Fitting a nanobody to a Jeotgalibacillus phosphatase

An isoleucine on a strand, close to a helix bearing glutamates, marks this site on a protein-tyrosine-phosphatase from Jeotgalibacillus. The binder is a nanobody. All structures and binding outcomes here are predictions, with no measurements behind them.

Target sequence: MTKNYQPLLDQHIWIGGANDAVEANTNEQIDIIFDLRSENQETNTPANRVHLPITDDAAHQDESVKQAVEKVKEAVDEKKKVYFHCSGGKNRTGTLAAALLLEYKKASTVDDAVEKAKAIRPAISPKPEMIDVLRRLYPTNA

Starting nanobody: DVQLQASGGGSVQAGGSLRLSCVASQNISRFSFMGWYRQVPGSQRERVALIISSLAFYAGSVEGRFTISRDNAKNSIYLQMNNLKPEDSAVYYCRATDSDSYWGQGTQVTVSS

The two are predicted to dock like this:
């Protein structure tokens, strides 16, 4: 049976879409599910799902990605298993996945990080504005 | 086999503060996570704060005003509520989760304008 979510960092971080969160939570014994959307769209969500919104508001967009990276790193430092998702696991999920590959020295440039994230999860497709966010947050890896 | 006792509710004016306490009958390190929920009559309980180990998470409506904390020595979690608003009025419940979920009895918080 093919799973529609993928490990980003083995034993620590899994990524996917909103529809795959419950399966990932159960199969991988996820400690914290980060929902990168700002609104609640489900009424029956797992108790360990918390919002960690990545916004498209230009004034707060960079900070939202930076804070998401910091929160995931804090959880991993505490030895917690993490799943993160947006709706389809494409734009916001791909952006955060690429940022984490840079943070953990698994990619050398923003373009390299995006390509590696796509190799892990082919659905990943950060929008141009998110690529710009990554270049601003990681200027030495641009 | 797990009992949770919530306390610290009361009446305050808007802008005031309250501190809620939840004491567990078991060592709180056994729980995967603990949290605070609130409920107004006719609505579902909504999560206000969650603590997983040392990591704290908050509903957007209370971020920056409320702080969840834990004290393992006292088998307790707390909710410090600052800058209270009338919309914070509710019955507050603590929750602890391992393979099962356990709920405390509620404590009423009433914020008057």
């Amino acid at each position: 049976m093919t799973k529609n979510y993928q490990p980003l960092l083995d034993q620590h971080i899994w990524i996917g879409g909103a529809n795959d969160a419950v399966e990932a939570n159960t199969n991988e014994q996820i400690d914290i599910i980060f929902d990168l959307r700002s609104e609640n769209q489900e009424t029956n969500t797992p108790a360990n799902r918390v919002h960690l919104p990545i916004t498209d508001d230009a004034a707060h967009q960079d900070e939202s990605v930076k804070q998401a990276v910091e929160k995931v790193k804090e959880a991993v430092d505490e030895k917690k298993k993490v799943y993160f998702h947006c709706s389809g696991g494409k734009n916001r999920t791909g952006t955060l996945a690429a940022a984490l590959l840079l943070e953990y020295k698994k990619a050398s440039t923003v373009d390299d990080a995006v390509e590696k994230a796509k190799a892990i999860r082919p659905a990943i497709s950060p929008k141009p504005e998110m690529i710009d966010v990554l270049r601003r947050l990681y200027p030495t890896n641009a | 086999d797990v009992q949770l006792q919530a306390s610290g509710g009361g009446s305050v004016q808007a802008g005031g503060s309250l501190r809620l306490s939840c004491v567990a009958s078991q060592n709180i390190s056994r729980f995967s996570f603990m949290g605070w929920y609130r409920q107004v009559p006719g609505s579902q309980r909504e999560r206000v704060a969650l603590i997983i180990s040392s990591l704290a998470f908050y509903a957007g409506s209370v971020e920056g005003r409320f702080t969840i904390s834990r004290d393992n020595a006292k088998n307790s979690i707390y909710l410090q509520m600052n800058n209270l608003k009338p919309e914070d009025s509710a019955v507050y419940y603590c929750r602890a989760t391992d393979s099962d979920s356990y709920w405390g009895q509620g404590t009423q918080v009433t914020v008057s304008s």

Numbering runs sequentially along each chain and follows no antibody scheme. Every swap is in the nanobody, and each design is compared with its parent, the best design so far.

What does p.Ile52Gln do in CDR2, where the isoleucine rests against target Ile32?

Result: The swap is predicted to be strongly deleterious, and the parent stays. The model finds no reliable placement, perhaps because a polar amide is a poor partner for a hydrocarbon side chain.

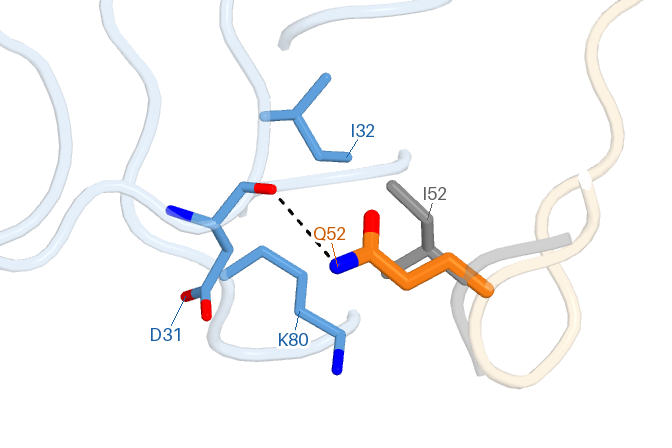
The p.Ile52Gln swap, with the old side chain gray, the new one orange, and target Asp31, Ile32 and Lys80 blue. Only one of the repeated predictions is pictured each time, with dashes for its possible hydrogen bonds; the text goes by what most predictions agree on, which may be fewer bonds.

How does p.Leu55His fare, replacing a CDR2 leucine that lies along the target helix at Glu74, Ala75 and Glu78?

Result: This design is far less likely to bind, by the model, and is dropped. Its position is uncertain, but a rigid, polar ring plausibly fits poorly against alanine and the glutamates' carbon stems.

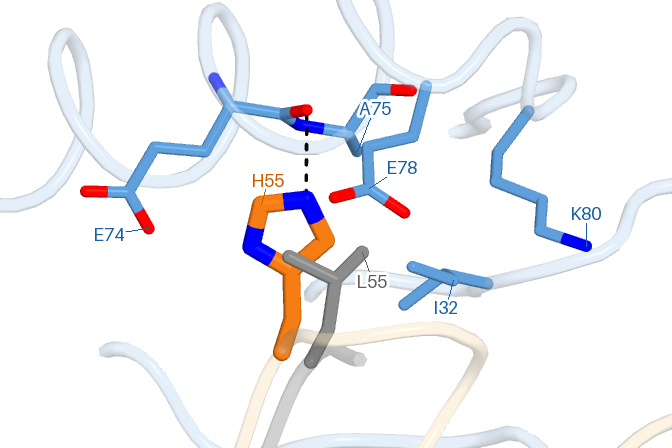
The p.Leu55His swap beside target Glu74, Ala75 and Glu78.

What about p.Leu50Asp with p.Leu55Ile? In CDR2, Leu50 grazes target Ala47 and Val50, while Leu55 meets the helix.

Result: The pair is computed to be highly unfavorable and is discarded, with no dependable complex to inspect. Either a partly buried charge at 50 or branching near the backbone at 55 could be responsible.

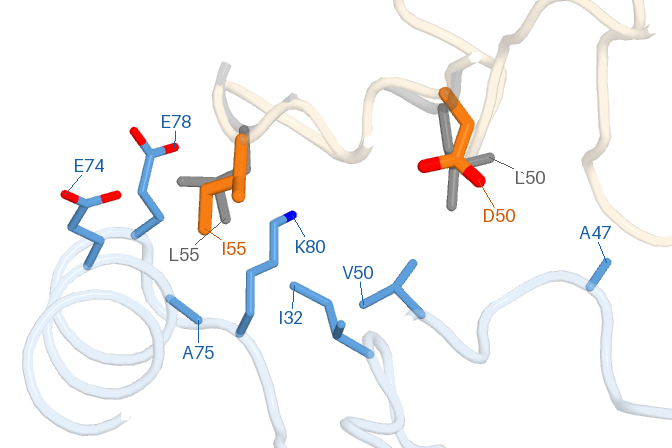
The p.Leu55Ile and p.Leu50Asp swaps with target Ala47, Val50, Ala75 and Glu78.

What follows from p.Phe33Leu, p.Ser54Thr, p.Leu55Met and p.Arg95Lys together? Phe33 in CDR1 sits against target loop residues Ala47 and Asn48, and Ser54 in CDR2 hydrogen-bonds to target Glu78. Leu55 lies on the helix, and Arg95 in CDR3 brushes target Ala47.

Result: The combination is predicted to be beneficial and becomes the parent. Leu33, Thr54 and Lys95 keep their predecessors' contacts, while Met55 meets target Ile32, Glu74 and Ala75. Flexible methionine may settle toward the strand, but no single swap can take the credit.

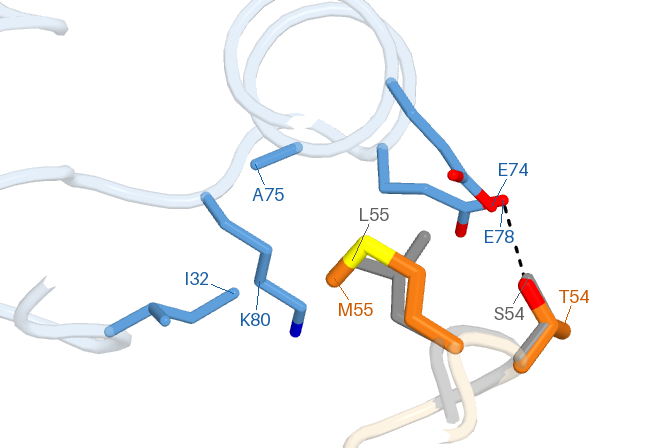
The p.Leu55Met and p.Ser54Thr swaps near target Ile32, Glu74, Ala75 and Glu78.

Does p.Leu33Asn matter, where the leucine leans on target Ala47 and Asn48?

Result: The model makes this design more likely to bind, so it is carried forward. Asn33 only skims the same residues, so added contact does not explain the gain. A polar group may simply suit this loop edge.

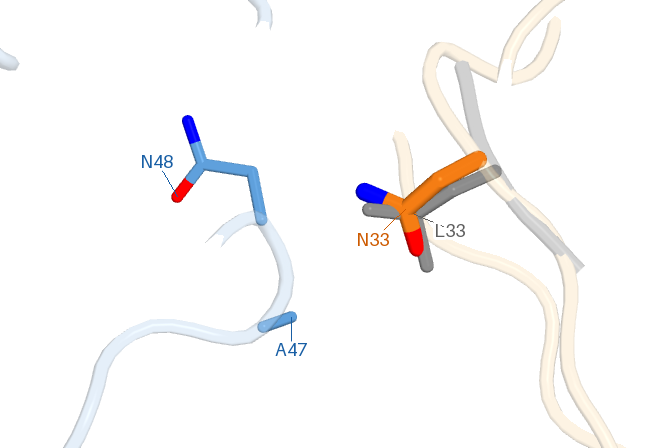
The p.Leu33Asn swap facing target Ala47 and Asn48.

How do p.Leu50Gly, p.Ser53Asn, p.Phe57Leu and p.Lys95Arg combine? Phe57 in CDR2 covers target strand residues Ile32, Phe34 and Val50. The other contacts are light: Leu50 with target Ala47, Arg49 and Val50, Ser53 in CDR2 with target Glu78 and Lys80, and Lys95 with target Ala47.

Result: They are computed to be very unfavorable, and the parent stands. No trustworthy arrangement emerges. Lost hydrophobic bulk at 50 and 57 is one possible cause, and added bulk at 53 is another.

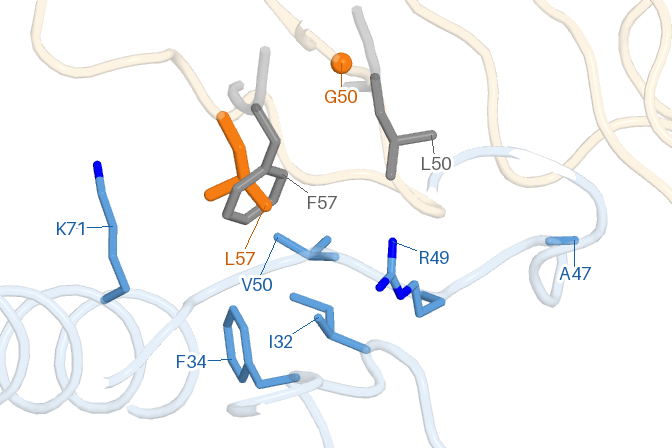
The p.Phe57Leu and p.Leu50Gly swaps with target Ile32, Phe34, Ala47 and Val50.

What does p.Ser53Tyr do alone, where the serine just reaches target Glu78 and Lys80?

Result: Binding becomes much less likely, by the model, and the swap is dropped. The nanobody cannot be placed with confidence, possibly because the large ring lacks room.

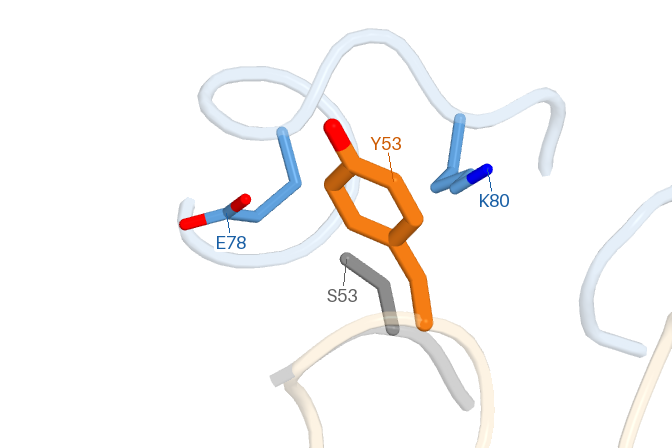
The p.Ser53Tyr swap beside target Glu78 and Lys80.

And p.Ser53Asp, at that same light contact?

Result: Aspartate is predicted to be severely deleterious, so serine stays. Its contacts are unresolved, though repulsion from target Glu78 could add to the cost of a larger side chain.

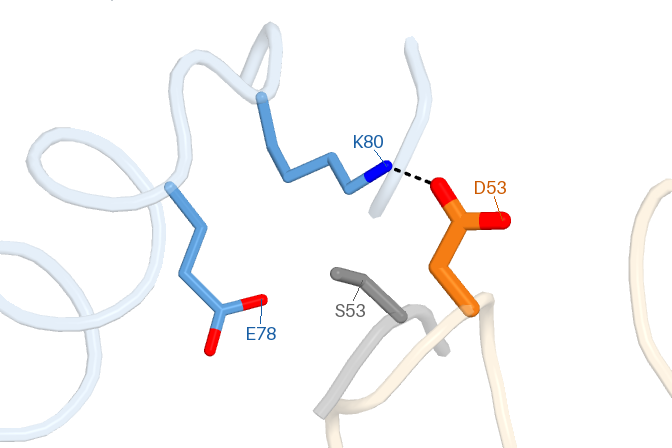
The p.Ser53Asp swap beside target Glu78 and Lys80.

What happens with p.Thr54Lys and p.Met55Leu? Thr54 hydrogen-bonds to target Glu78, and Met55 rests on target Ile32, Glu74 and Ala75.

Result: Computed to be favorable, this design is the new parent. Lys54 lies against target Glu78 without the hydrogen bond, and Leu55 again spans target Glu74, Ala75 and Glu78. Positive charge near the acidic helix may help, as may the leucine's fit.

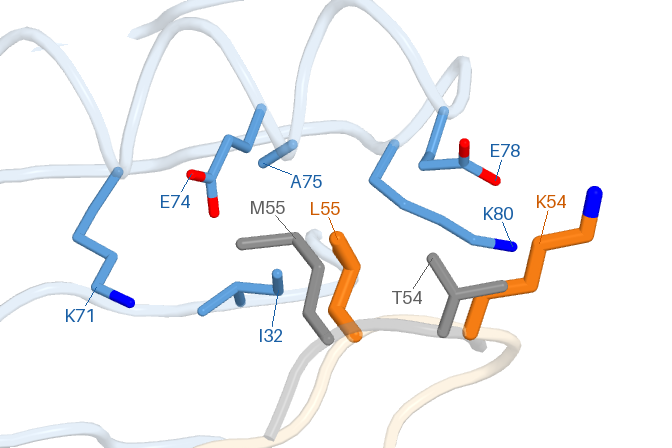
The p.Met55Leu and p.Thr54Lys swaps with target Ile32, Glu74, Ala75 and Glu78.

What of p.Asn33Tyr, p.Ile52Pro, p.Leu55Ile and p.Thr97Ser? Asn33 skims target Ala47 and Asn48, Ile52 meets target Ile32, Leu55 lines the helix, and Thr97 in CDR3 presses on target Ala47.

Result: The set is predicted to be strongly deleterious and is not kept. There is no credible binding geometry. Proline might distort CDR2, and isoleucine at 55 again appears in a poor design, but neither is isolated.

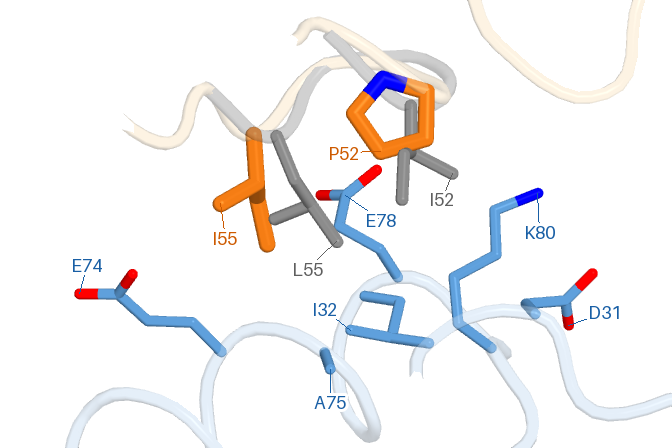
The p.Leu55Ile and p.Ile52Pro swaps with target Ile32, Glu74, Ala75 and Glu78.

How does p.Ile52Val fare, taking a carbon from the side chain that meets target Ile32?

Result: It is predicted to be neutral, and the parent is unchanged. Val52 holds target Ile32 and also contacts target Lys80, suggesting that a smaller branched hydrocarbon suffices.

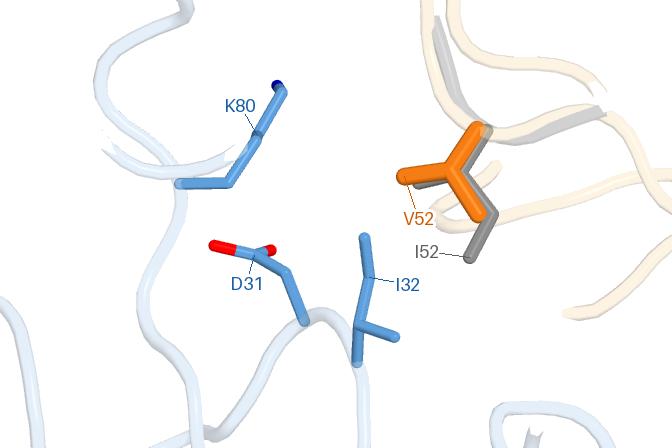
The p.Ile52Val swap near target Asp31, Ile32 and Lys80.

What does p.Ser53Gly do, now that the serine grazes only target Lys80?

Result: The swap is computed to be favorable and is adopted. Gly53 keeps that faint contact, while Lys54 no longer rests on target Glu78. The contacts do not explain the gain, but glycine may relieve crowding or ease the loop's turn.

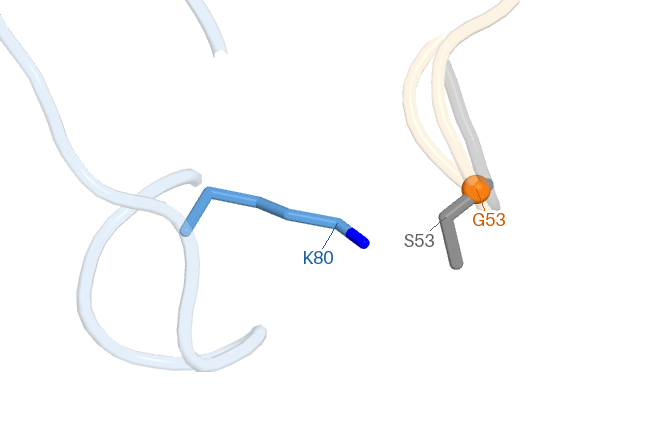
The p.Ser53Gly swap next to target Lys80.

How about p.Leu55Met with p.Thr97Gly? Leu55 spans target Glu74, Ala75 and Glu78, and Thr97 sits against target Ala47.

Result: This design is less likely to bind, by the model, and is set aside. Met55 shifts to target Lys71, Glu74 and Ala75, and Gly97 hardly reaches target Ala47. Lys54 regains its contact with target Glu78 and adds a backbone hydrogen bond to it. Since methionine also appears in an earlier favorable design, lost packing at 97 is a plausible but unproven cause.

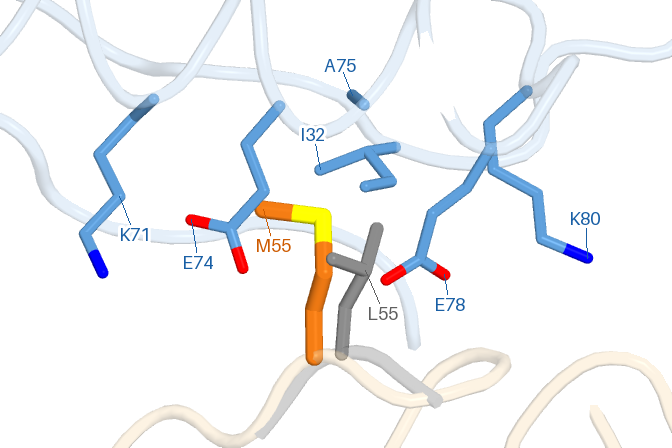
The p.Leu55Met swap with target Lys71, Glu74, Ala75 and Glu78.

Does p.Ser99Lys matter, at a CDR3 position with no lasting target contact?

Result: The prediction is neutral, and serine stays. Lysine finds no consistent partner either, which probably explains the indifference.

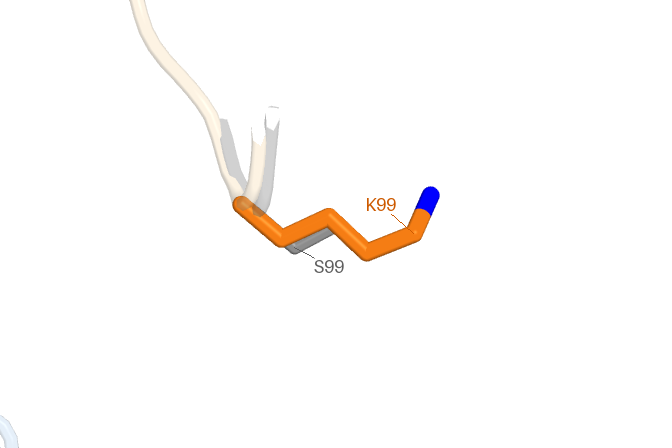
The p.Ser99Lys swap, with no target residue near enough to draw.

What comes of p.Ile52Val, p.Phe57Tyr, p.Lys95Arg and p.Asp98Gly? Ile52 now contacts target Ile32 and Lys80, and Phe57 covers target Ile32, Phe34 and Val50. Lys95 brushes target Ala47, while Asp98 in CDR3 has no regular target partner.

Result: Together they are predicted to be beneficial, giving a new parent. All four positions keep their contact patterns, so the source of the gain is unclear. Valine alone is neutral in an earlier parent, which points tentatively to the other swaps.

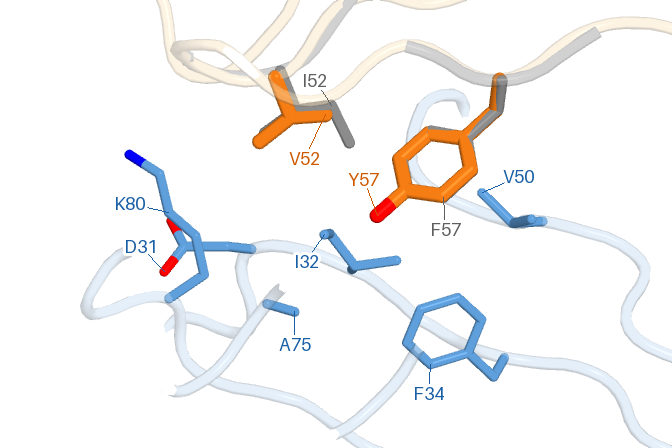
The p.Phe57Tyr and p.Ile52Val swaps with target Ile32, Phe34, Val50 and Lys80.

What do p.Val52Leu, p.Gly53Ile, p.Leu55Tyr and p.Arg95His do? Val52 rests on target Ile32 and Lys80, and Leu55 on the helix. Gly53 lightly touches target Lys80, as Arg95 does target Ala47.

Result: The design is computed to be highly unfavorable and is discarded. The model settles on no clear complex, perhaps because three enlarged CDR2 residues overcrowd the interface.

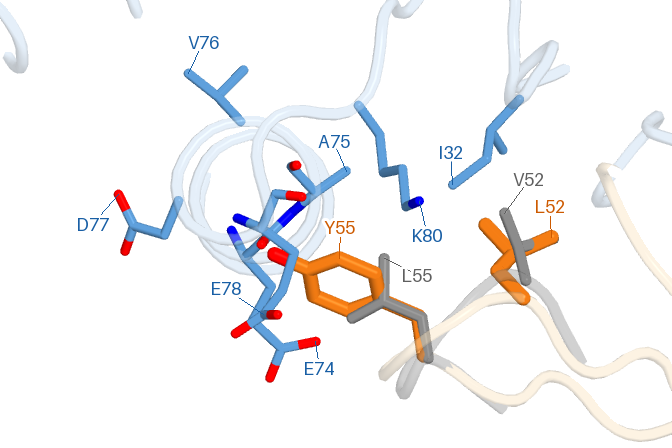
The p.Leu55Tyr and p.Val52Leu swaps with target Ile32, Glu74, Glu78 and Lys80.

The best design overall carries p.Phe33Asn, p.Ile52Val, p.Ser53Gly, p.Ser54Lys, p.Phe57Tyr and p.Asp98Gly. By the model, it is far more likely to bind than the starting nanobody, and its interface is confidently predicted.

Final nanobody: DVQLQASGGGSVQAGGSLRLSCVASQNISRFSNMGWYRQVPGSQRERVALIVGKLAYYAGSVEGRFTISRDNAKNSIYLQMNNLKPEDSAVYYCRATGSDSYWGQGTQVTVSS

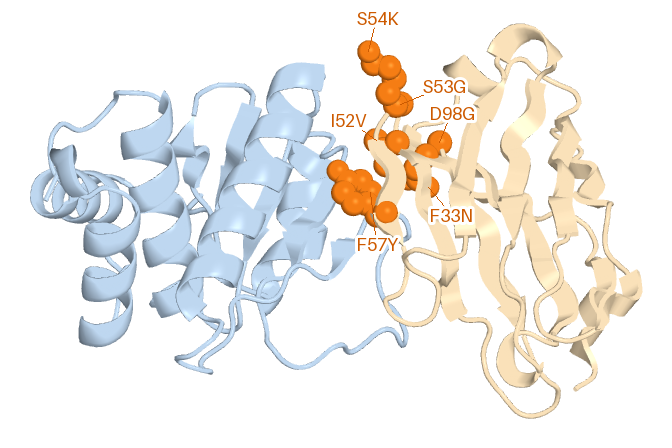
The whole final complex, with the target pale blue, the nanobody pale orange, and side chains that differ from the start as orange spheres.

What does this target want from a binder? The predictions favor a hydrophobic CDR2 face: valine or isoleucine at 52 against target Ile32, leucine at 55 along the helix, and an aromatic ring at 57 over target Ile32, Phe34 and Val50. Alongside these, the nanobody's framework Arg47 hydrogen-bonds to the backbone of target Ala47 and Arg49, Leu50 meets target Asn48, and Thr97 rests on target Ala47.

The predictions also favor glycine at binder position 53 and asparagine at 33, while Lys54, Tyr57 and Gly98 have support only in combinations. They argue against glutamine at 52, histidine at 55, and bulky or acidic side chains at 53. Less certainly, they discourage isoleucine at 55 and smaller side chains at 50, 57 and 97.